# Changing a minibinder against PTS sugar transporter subunit IIA

The target is PTS sugar transporter subunit IIA from Pediococcus pentosaceus.

Target sequence: MDTLSDGLEVLKRNGLTNKQIDAIKRREEAGNQLIIGELSVPHIQAEIAKPFKLFYLKLDKKVAVYTSKVAGILIVIVNGSSNEYTQLFSYLYDHLKDIDLKIINSKEDLLQVLL

Starting binder: SKNAVFQMEFDEEGGKVEIRIRLTGISDETFELTKRNLEFFKAYLESKSDDEDYRAFDFDIDFKKNDAEFTVTLSPEQLGKFIFAIILFIILFN

Backbone model:
């Protein structure tokens, strides 16, 4: 069973449009996939009413994506007309991929590292 | 076995950023855990109220069936820190 496609169908029922799904699939097929630990992070720019929109899908079972197994899918949609929020999400993306989650042992430790 | 969906939408109004978190397809147990984790997050931020990076947080959480709504007043830099922190906090402890 194709896990990314199954996850995208669940998210479609939660407001992800067919255009957005197609854009995510094209980006994944081009090899621009980000995986941080057990989190897949597809992202796109699109015309949306808000500065950005996030969908996090927590998976009941770990699933194979490319060469990894993931427990969650975080989809990031940035309004392509908003340069400030595009730059903000580039910053967040860089911080997400640099985090070493193996050393975090408590809720307090996580928040001290992030804030 | 069910997949849980967390949606975050952000509105900007009058120098405030309103964040809406919508939870779909989750058990009552997962909802209560998410609620407790967000309340912990709020208490942590309140304990940092003398830090200039966090002093302007006006942070309320209103939990309804599948929704959480809260309002914060943030600079763009503080917004980035807040989004990053709440996303990873929910992901790692839910």
């Amino acid at each position: 069973m194709d896990t990314l496609s199954d996850g995208l169908e669940v998210l479609k029922r939660n407001g992800l449009t067919n255009k957005q799904i197609d854009a995510i699939k094209r980006r994944e097929e081009a090899g621009n996939q980000l995986i941080i630990g057990e989190l897949s992070v597809p992202h796109i720019q699109a015309e949306i009413a808000k500065p950005f929109k996030l969908f996090y899908l927590k998976l009941d079972k770990k699933v194979a994506v490319y060469t990894s197994k993931v427990a969650g899918i975080l989809i990031v949609i940035v309004n392509g007309s908003s340069n400030e929020y595009t730059q903000l999400f580039s910053y967040l993306y860089d911080h997400l991929k640099d985090i070493d989650l193996k050393i975090i042992n408590s809720k307090e430790d996580l928040l001290q590292v992030l804030l | 076995s069910k997949n849980a969906v967390f949606q975050m939408e952000f509105d900007e109004e009058g120098g405030k950023v309103e964040i809406r978190i919508r939870l779909t397809g989750i058990s009552d147990e997962t909802f209560e855990l998410t609620k407790r984790n967000l309340e912990f997050f709020k208490a942590y931020l309140e304990s940092k109220s003398d830090d200039e990076d966090y002093r302007a947080f006006d942070f309320d959480i209103d939990f309804k069936k599948n929704d959480a709504e809260f309002t914060v007043t943030l600079s763009p830099e503080q917004l980035g820190k807040f989004i990053f922190a709440i996303i990873l906090f929910i992901i790692l402890f839910n």

All structures and shifts in binding here are computed predictions, not measurements.

## Trial 1: Binder positions 3 and 5

Q: Binder Asn3 rests on target Leu57, and binder Val5 on target Leu11 and Asn14. How does predicted binding shift, if at all, with Asn3 to Gln and Val5 to Thr?

A: Sharply downward, with no reliable pose. Threonine's hydroxyl may suit the greasy Leu11 poorly, though either change could be responsible.

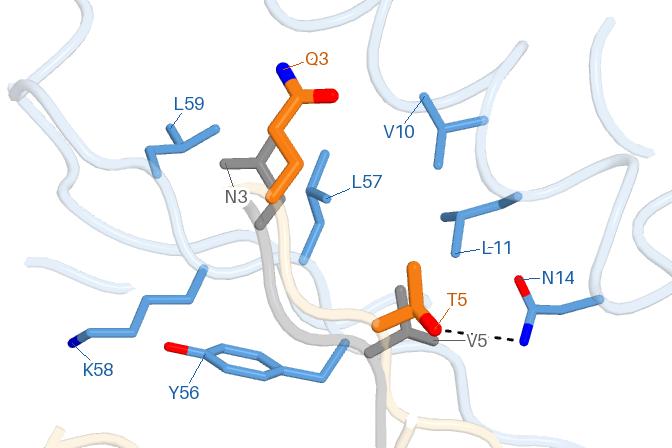
Asn3 to Gln and Val5 to Thr near target Leu11, Asn14 and Leu57, with old side chains gray, new ones orange and target residues blue. Only one of the repeated predictions is pictured each time, with dashes for its possible hydrogen bonds; the description keeps to bonds found in a majority of the models.

## Trial 2: Binder positions 10, 79 and 85

Q: The binder's Phe10 touches target Phe52 and Leu54, its Leu79 target Tyr85, and its Ala85 target Leu114 and Leu115. True or false: Phe10 to Trp, Leu79 to Val and Ala85 to Arg barely alter predicted binding.

A: False; it deteriorates greatly, and the binder cannot be placed confidently. A long, charged arginine against two leucines is one suspect, and the bulky tryptophan another.

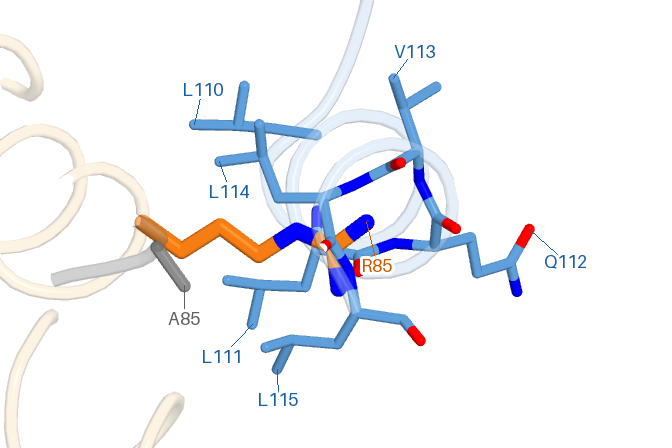
Ala85 to Arg, laid onto the earlier pose, near target Leu114 and Leu115.

## Trial 3: Binder positions 9 and 41

Q: Binder Glu9 grazes target Lys53, and binder Phe41 lies against target Leu111. Do Glu9 to Lys and Phe41 to Val leave predicted binding better or worse?

A: Much worse, and no dependable pose emerges. The new lysine may repel Lys53, while valine may be too short to cover Leu111.

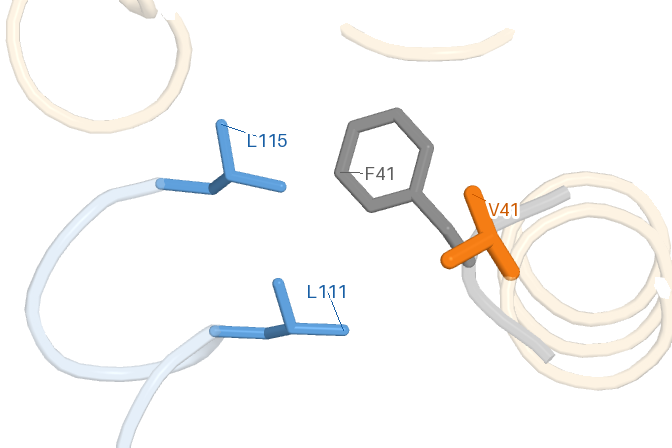
Phe41 to Val, laid onto the earlier pose, with target Leu111 and Leu115.

## Trial 4: Binder positions 4 and 40

Q: Binder Ala4 shares a backbone hydrogen bond with target Lys58, and binder Phe40 covers target Lys107, Glu108 and Leu111. Is Ala4 to Val with Phe40 to Leu predicted to be affinity-enhancing, affinity-reducing or neutral?

A: Affinity-reducing. The pose is uncertain, but losing a broad ring over that patch is a plausible cost.

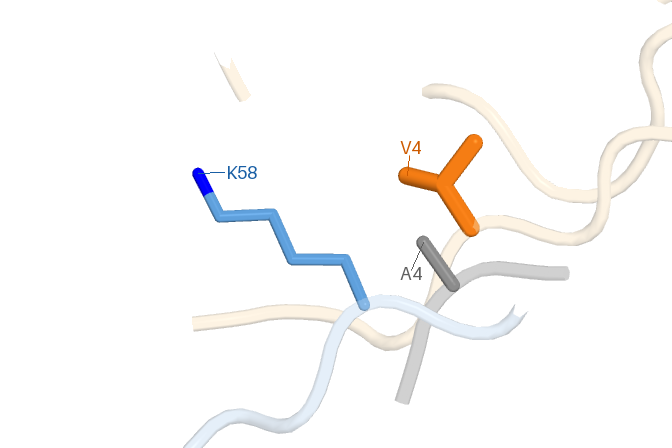
Ala4 to Val beside target Lys58.

## Trial 5: Binder positions 10 and 88

Q: Binder Phe10 meets target Phe52 and Leu54, and binder Leu88 meets target Leu96 and Leu114. True or false: Phe10 to Ala with Leu88 to Ser would favor predicted binding.

A: True, strongly, and both enter the working design. Ala10 keeps only Phe52, and Ser88 just brushes target Leu96 and Ile99. Meanwhile binder Glu12, Ile87 and Ile90 gain packing on target Tyr85, Leu96 and Leu39, respectively. Removing bulk may let the binder settle closer, but neither change can be credited alone.

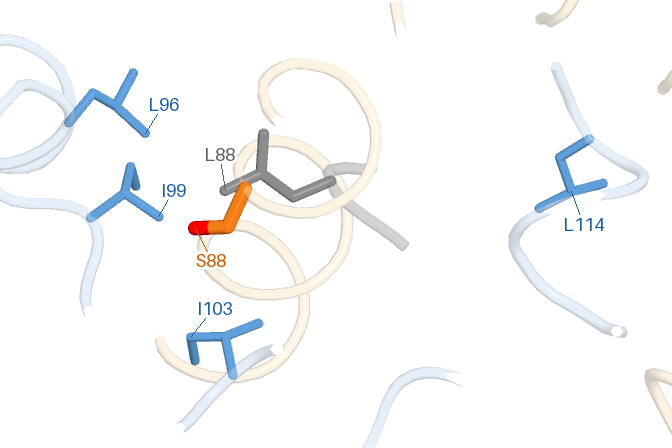
Leu88 to Ser among target Leu96, Ile99 and Leu114.

## Trial 6: Binder positions 4 and 80

Q: Binder Ala4 now skims target Tyr56, Leu57 and Lys58, and binder Gly80 skims target Leu88 and Leu92. How does predicted binding shift with Ala4 to Met and Gly80 to Phe?

A: It hardly shifts, and neither is kept. Met4 stays peripheral. Phe80 packs against target Leu88, Tyr91 and Leu92, but binder Asn94 loses its backbone hydrogen bond to target Lys58, so gain and loss may cancel.

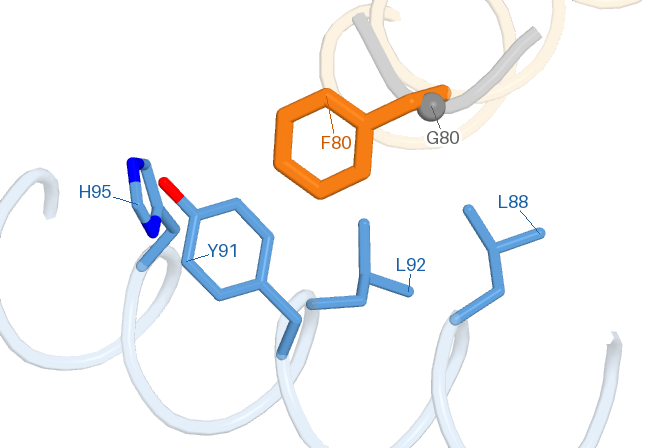
Gly80 to Phe with target Leu88, Tyr91, Leu92 and His95.

## Trial 7: Binder positions 11 and 88

Q: Binder Asp11 forms a salt bridge with target Lys50, and binder Ser88 lightly touches target Leu96 and Ile99. True or false: Asp11 to Gly with Ser88 to Ile changes predicted binding very little.

A: False; it improves, and both are carried forward. Gly11 gives up the bridge, while Ile88 nestles against target Leu96, Leu110 and Leu114. Binder Gln7 also gains hydrogen bonds to target Lys53 and the Asn14 backbone. Filling a hydrophobic pocket probably outweighs the lost charge pair, though the changes are not tested separately.

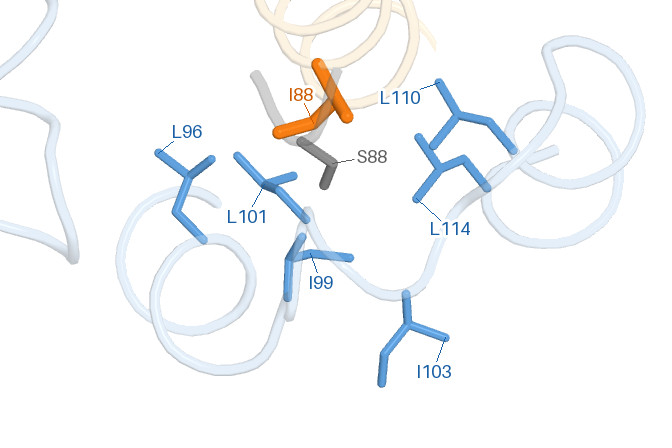
Ser88 to Ile among target Leu96, Leu110 and Leu114.

## Trial 8: Binder positions 6 and 44

Q: Binder Phe6 packs against target Tyr56 and pairs with its backbone. Binder Tyr44 covers target Leu111 and Leu115 and hydrogen-bonds to the target's Gln112 backbone. Do Phe6 to Lys and Tyr44 to His leave predicted binding better or worse?

A: Far worse, with no trustworthy pose. Both replace large aromatic side chains with more polar ones, which probably suit these hydrophobic surfaces poorly.

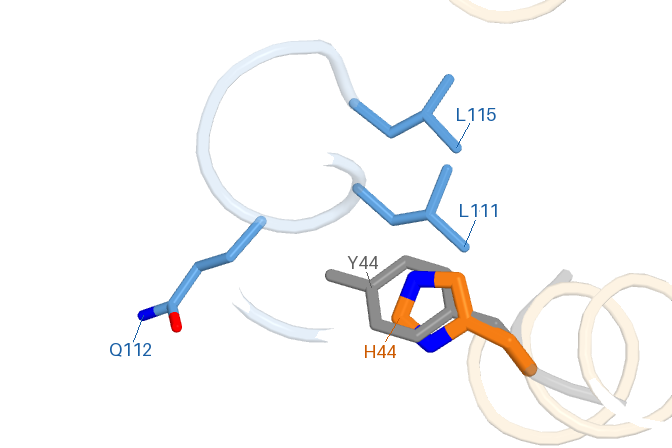
Tyr44 to His, laid onto the earlier pose, by target Leu111, Gln112 and Leu115.

## Trial 9: Binder positions 5 and 12

Q: Binder Val5 sits on target Leu11 and Asn14. Binder Glu12 hydrogen-bonds to target Tyr85, close to the like-charged target Glu84. How would you classify the predicted effect of Val5 to Ala with Glu12 to Gln?

A: Strongly affinity-reducing. Gln12 keeps the hydrogen bond without the repulsion, but Ala5 touches target Leu57 in place of its old partners, and binder Gln7 loses both side-chain hydrogen bonds. As with threonine, losing valine's hydrophobic fit is the likelier cause.

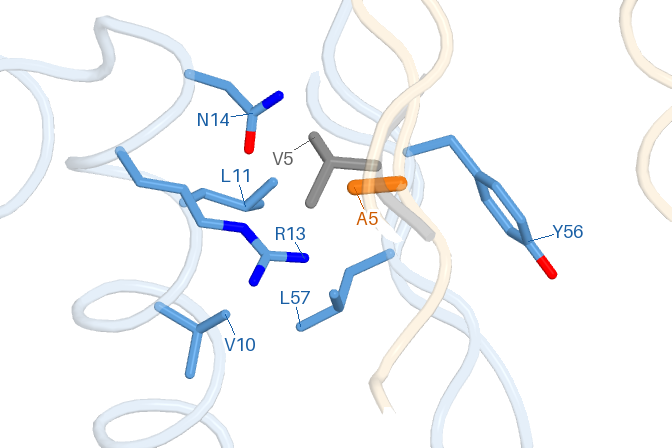
Val5 to Ala near target Leu11, Asn14 and Leu57.

## Trial 10: Binder positions 9 and 84

Q: Binder Glu9 now lies along target Lys50 and Lys53, forming a salt bridge with the latter. Binder Phe84 contacts target Leu92, His95, Leu96, Ile99 and Leu114. True or false: Glu9 to Asn with Phe84 to Leu would favor predicted binding.

A: False; it would disfavor it heavily. Asn9 retains only Lys50, and Leu84 no longer reaches Ile99. The missing charge and the less completely filled pocket could both contribute.

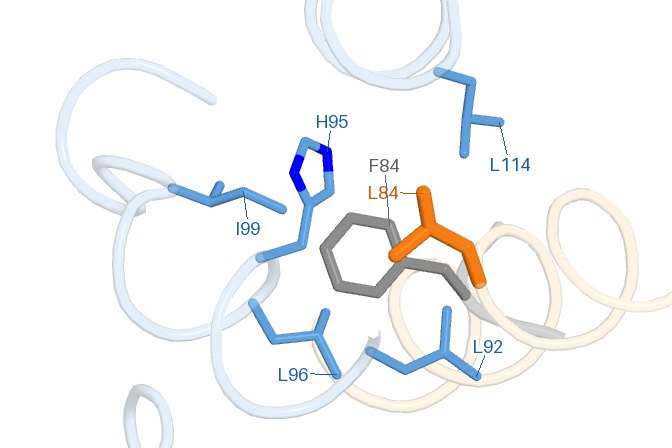
Phe84 to Leu among target Leu92, His95, Leu96, Ile99 and Leu114.

## Trial 11: Binder positions 3, 9 and 93

Q: The binder's Asn3 touches target Leu57, its Glu9 pairs with target Lys53, and its Phe93 rests on target Lys107 and Leu110. Which way does predicted binding move with Asn3 to Lys, Glu9 to Leu and Phe93 to Ser?

A: Steeply downward, leaving the pose unresolved. Leucine cannot form the salt bridge, and serine offers little hydrophobic cover; either might explain the drop.

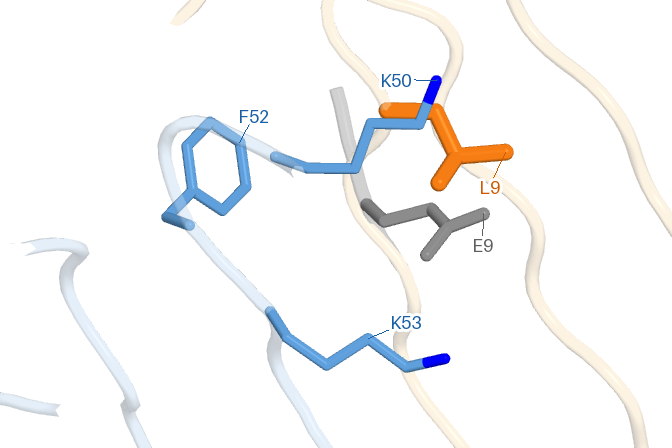
Glu9 to Leu, laid onto the earlier pose, by target Lys50, Phe52 and Lys53.

## Trial 12: Binder positions 8, 30 and 40

Q: Binder Met8 packs on target Phe52 and Leu54, pairing with the latter's backbone. Binder Thr30 has no steady target contact, and binder Phe40 covers target Lys107, Glu108 and Leu111. True or false: Met8 to Leu, Thr30 to Asp and Phe40 to Tyr leave predicted binding nearly unchanged.

A: False; it improves, and all three join the working design. Leu8 keeps Phe52 and the backbone bond, Tyr40 keeps Lys107 and Leu111, and Asp30 stays clear of the target. Binder Ala10 gains a backbone hydrogen bond with target Phe52, and binder Phe6 reaches target Leu54. Better strand pairing may be the benefit, though its source is not isolated.

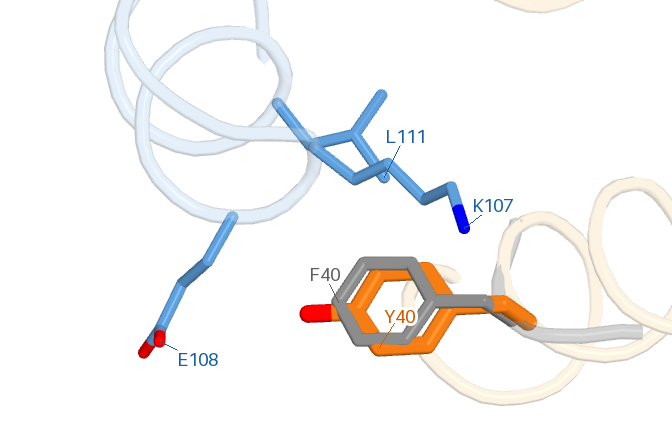
Phe40 to Tyr with target Lys107, Glu108 and Leu111.

## Trial 13: Binder positions 6, 7 and 93

Q: Binder Phe6 lies on target Leu54 and Tyr56. Binder Gln7 touches target Phe55 and hydrogen-bonds to target Asn14 and Lys53, while binder Phe93 meets target Lys107 and Leu110. Is predicted binding better or worse after Phe6 to Met, Gln7 to Ile and Phe93 to Leu?

A: Worse. Met6 loses Leu54, Ile7 keeps Phe55 but neither hydrogen bond, and Leu93 trades Lys107 for target Leu101. Staying hydrophobic at positions 6 and 93 may not make up for losing the rings.

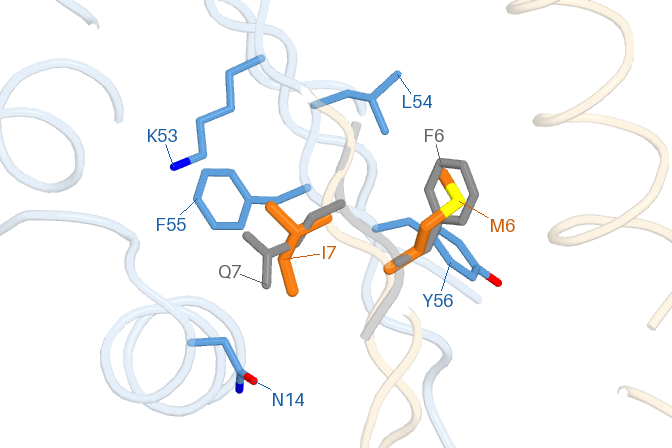
Gln7 to Ile and Phe6 to Met along target Asn14, Lys53, Leu54, Phe55 and Tyr56.

## Trial 14: Binder positions 7 and 81

Q: Binder Gln7 hydrogen-bonds to target Asn14 and Lys53, and binder Lys81 leans on target Leu115. Is Gln7 to Ile with Lys81 to Leu expected to enhance affinity, reduce it or be neutral?

A: To reduce it greatly. Ile7 again forfeits the hydrogen bonds, and Leu81 makes no steady contact. Binder Tyr54 loses its hydrogen bond to target Leu115, and binder Ala85 its packing there, suggesting a loosened hold on the target's C-terminus.

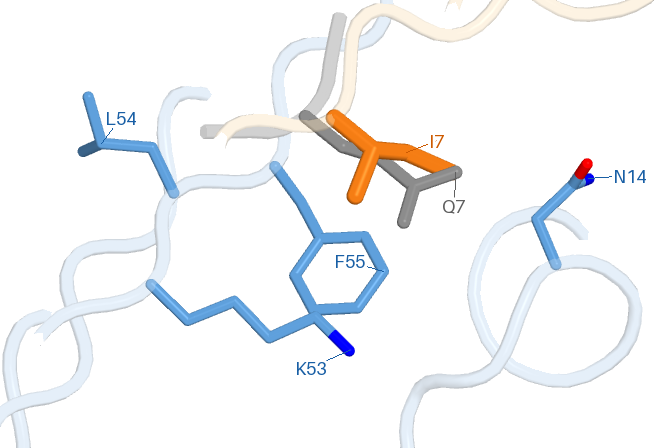
Gln7 to Ile near target Asn14, Lys53 and Phe55.

## Trial 15: Binder positions 45, 84 and 89

Q: The binder's Leu45 touches target Leu115, its Phe84 fills the pocket around target Leu96, and its Phe89 spans target Lys107, Leu110 and Leu111. True or false: Leu45 to Met, Phe84 to Leu and Phe89 to Met would favor predicted binding.

A: False; it falls a long way. Leu84 keeps the same partners this time, but Met45 only grazes Leu115 and Met89 only grazes Leu110. Thinner packing against the target's C-terminal end is the likely cost.

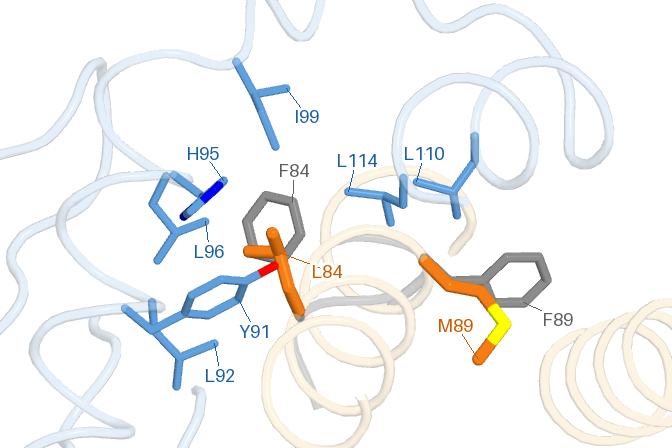
Phe84 to Leu and Phe89 to Met near target Leu92, Leu96, Leu110 and Leu114.

## Trial 16: Binder positions 6 and 93

Q: Binder Phe6 covers target Leu54 and Tyr56, and binder Phe93 covers target Lys107 and Leu110. How does predicted binding shift with just Phe6 to Met and Phe93 to Leu?

A: Downward. Met6 keeps Tyr56 but loses Leu54, and Leu93 finds no steady partner. This pair is thus costly even without trial 13's change at Gln7, suggesting that at least one ring matters.

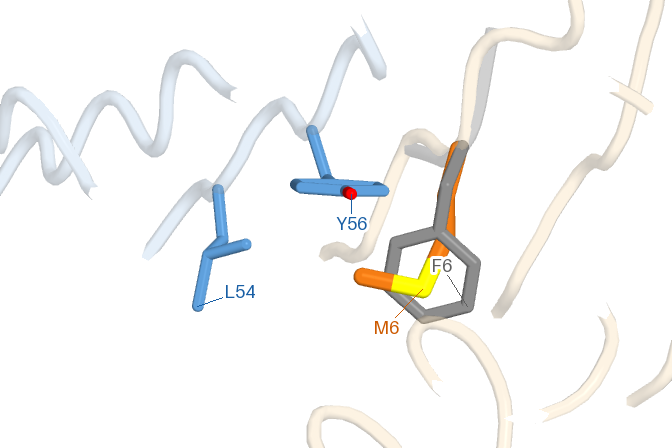
Phe6 to Met beside target Leu54 and Tyr56.

## Trial 17: Binder positions 4 and 12

Q: Binder Ala4 brushes target Tyr56 and Leu57, and binder Glu12 now only brushes target Tyr85. True or false: Ala4 to Met with Glu12 to Pro changes predicted binding very little.

A: True, and neither is kept. Met4 remains marginal, Pro12 packs against target Pro51, and binder Glu18 gains a salt bridge with target Lys50. Both changed positions seem to lie at a tolerant rim of the interface.

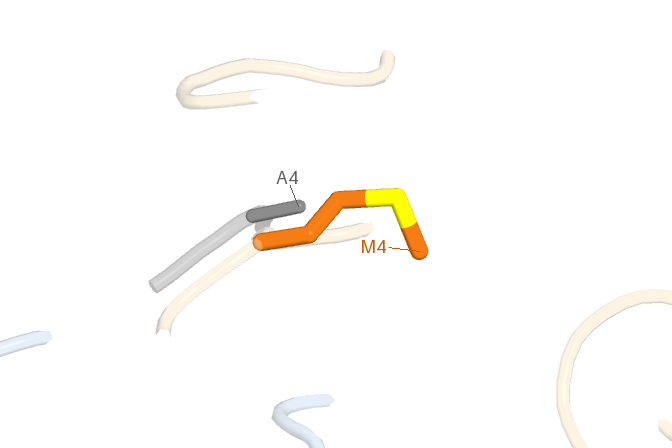
Ala4 to Met, with no target residue close enough to be drawn.

## Trial 18: Binder positions 6, 85 and 93

Q: Binder Ala85 tucks against target Leu114 and Leu115, while binder Phe6 and Phe93 hold the contacts described in trial 16. Do Phe6 to Met, Ala85 to Ile and Phe93 to Leu leave predicted binding better or worse?

A: Much worse. Met6 again loses target Leu54, Leu93 keeps target Lys107 and Leu110, and Ile85 barely reaches Leu114. Binder Phe41 and Tyr44 lose packing on target Leu111 and Gln112, respectively. Only Ala85 to Ile separates this from trial 16's milder decline, so the site probably lacks room for a larger side chain, which also fits the arginine trial.

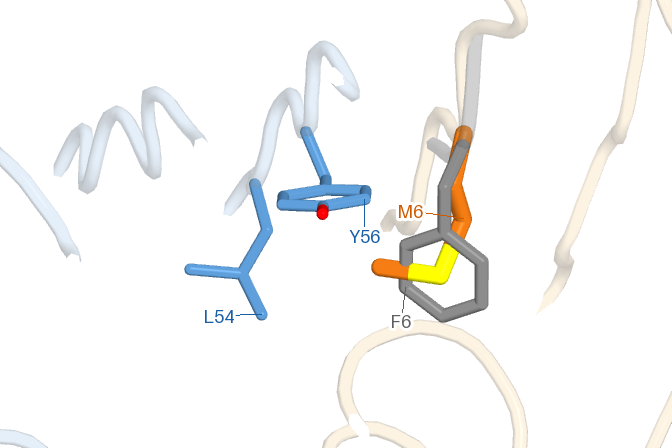
Phe6 to Met with target Leu54 and Tyr56.

## The best design

The best design comes from trial 12 and is predicted to bind far better than the start, with a confidently modelled interface. It carries Met8 to Leu, Phe10 to Ala, Asp11 to Gly, Thr30 to Asp, Phe40 to Tyr and Leu88 to Ile.

Final binder: SKNAVFQLEAGEEGGKVEIRIRLTGISDEDFELTKRNLEYFKAYLESKSDDEDYRAFDFDIDFKKNDAEFTVTLSPEQLGKFIFAIIIFIILFN

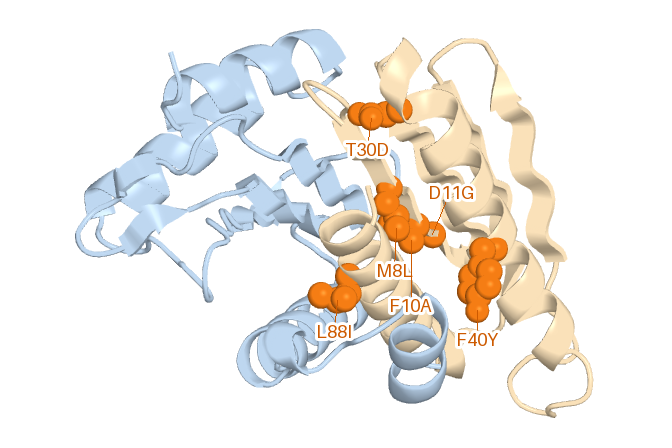
The final complex, with the target pale blue, the binder pale orange and side chains that differ from the start as orange spheres.

## What this target wants

The predictions favor a binder strand that pairs, through positions 6, 8 and 10, with the backbone of target Tyr56, Leu54 and Phe52. Along it, the favored binder side chains are valine at 5, an aromatic at 6, hydrogen-bonding glutamine at 7, leucine at 8, an acid at 9 facing target Lys53, and a small residue at 10.

They also favor a hydrophobic second helix. Binder Phe84 and Ile88 fill the pocket around target Leu96, Ile99 and Leu114, with Ile83, Ile87, Ile91 and Leu92 extending the binder's contact. Binder Phe89 and Phe93, with the rings at 40, 41 and 44 on the first helix, cover the target from Lys107 to Leu115. Binder Lys81, Tyr54 and a small Ala85 hold target Leu115.

The predictions argue against shrinking those rings or making them much more polar, replacing binder Val5 with a smaller or polar residue, removing the charge at binder position 9, or adding bulk at 85. Binder positions 4, 12 and 80 appear more forgiving. Because changes are tried in groups, most of these single-position preferences remain inferences.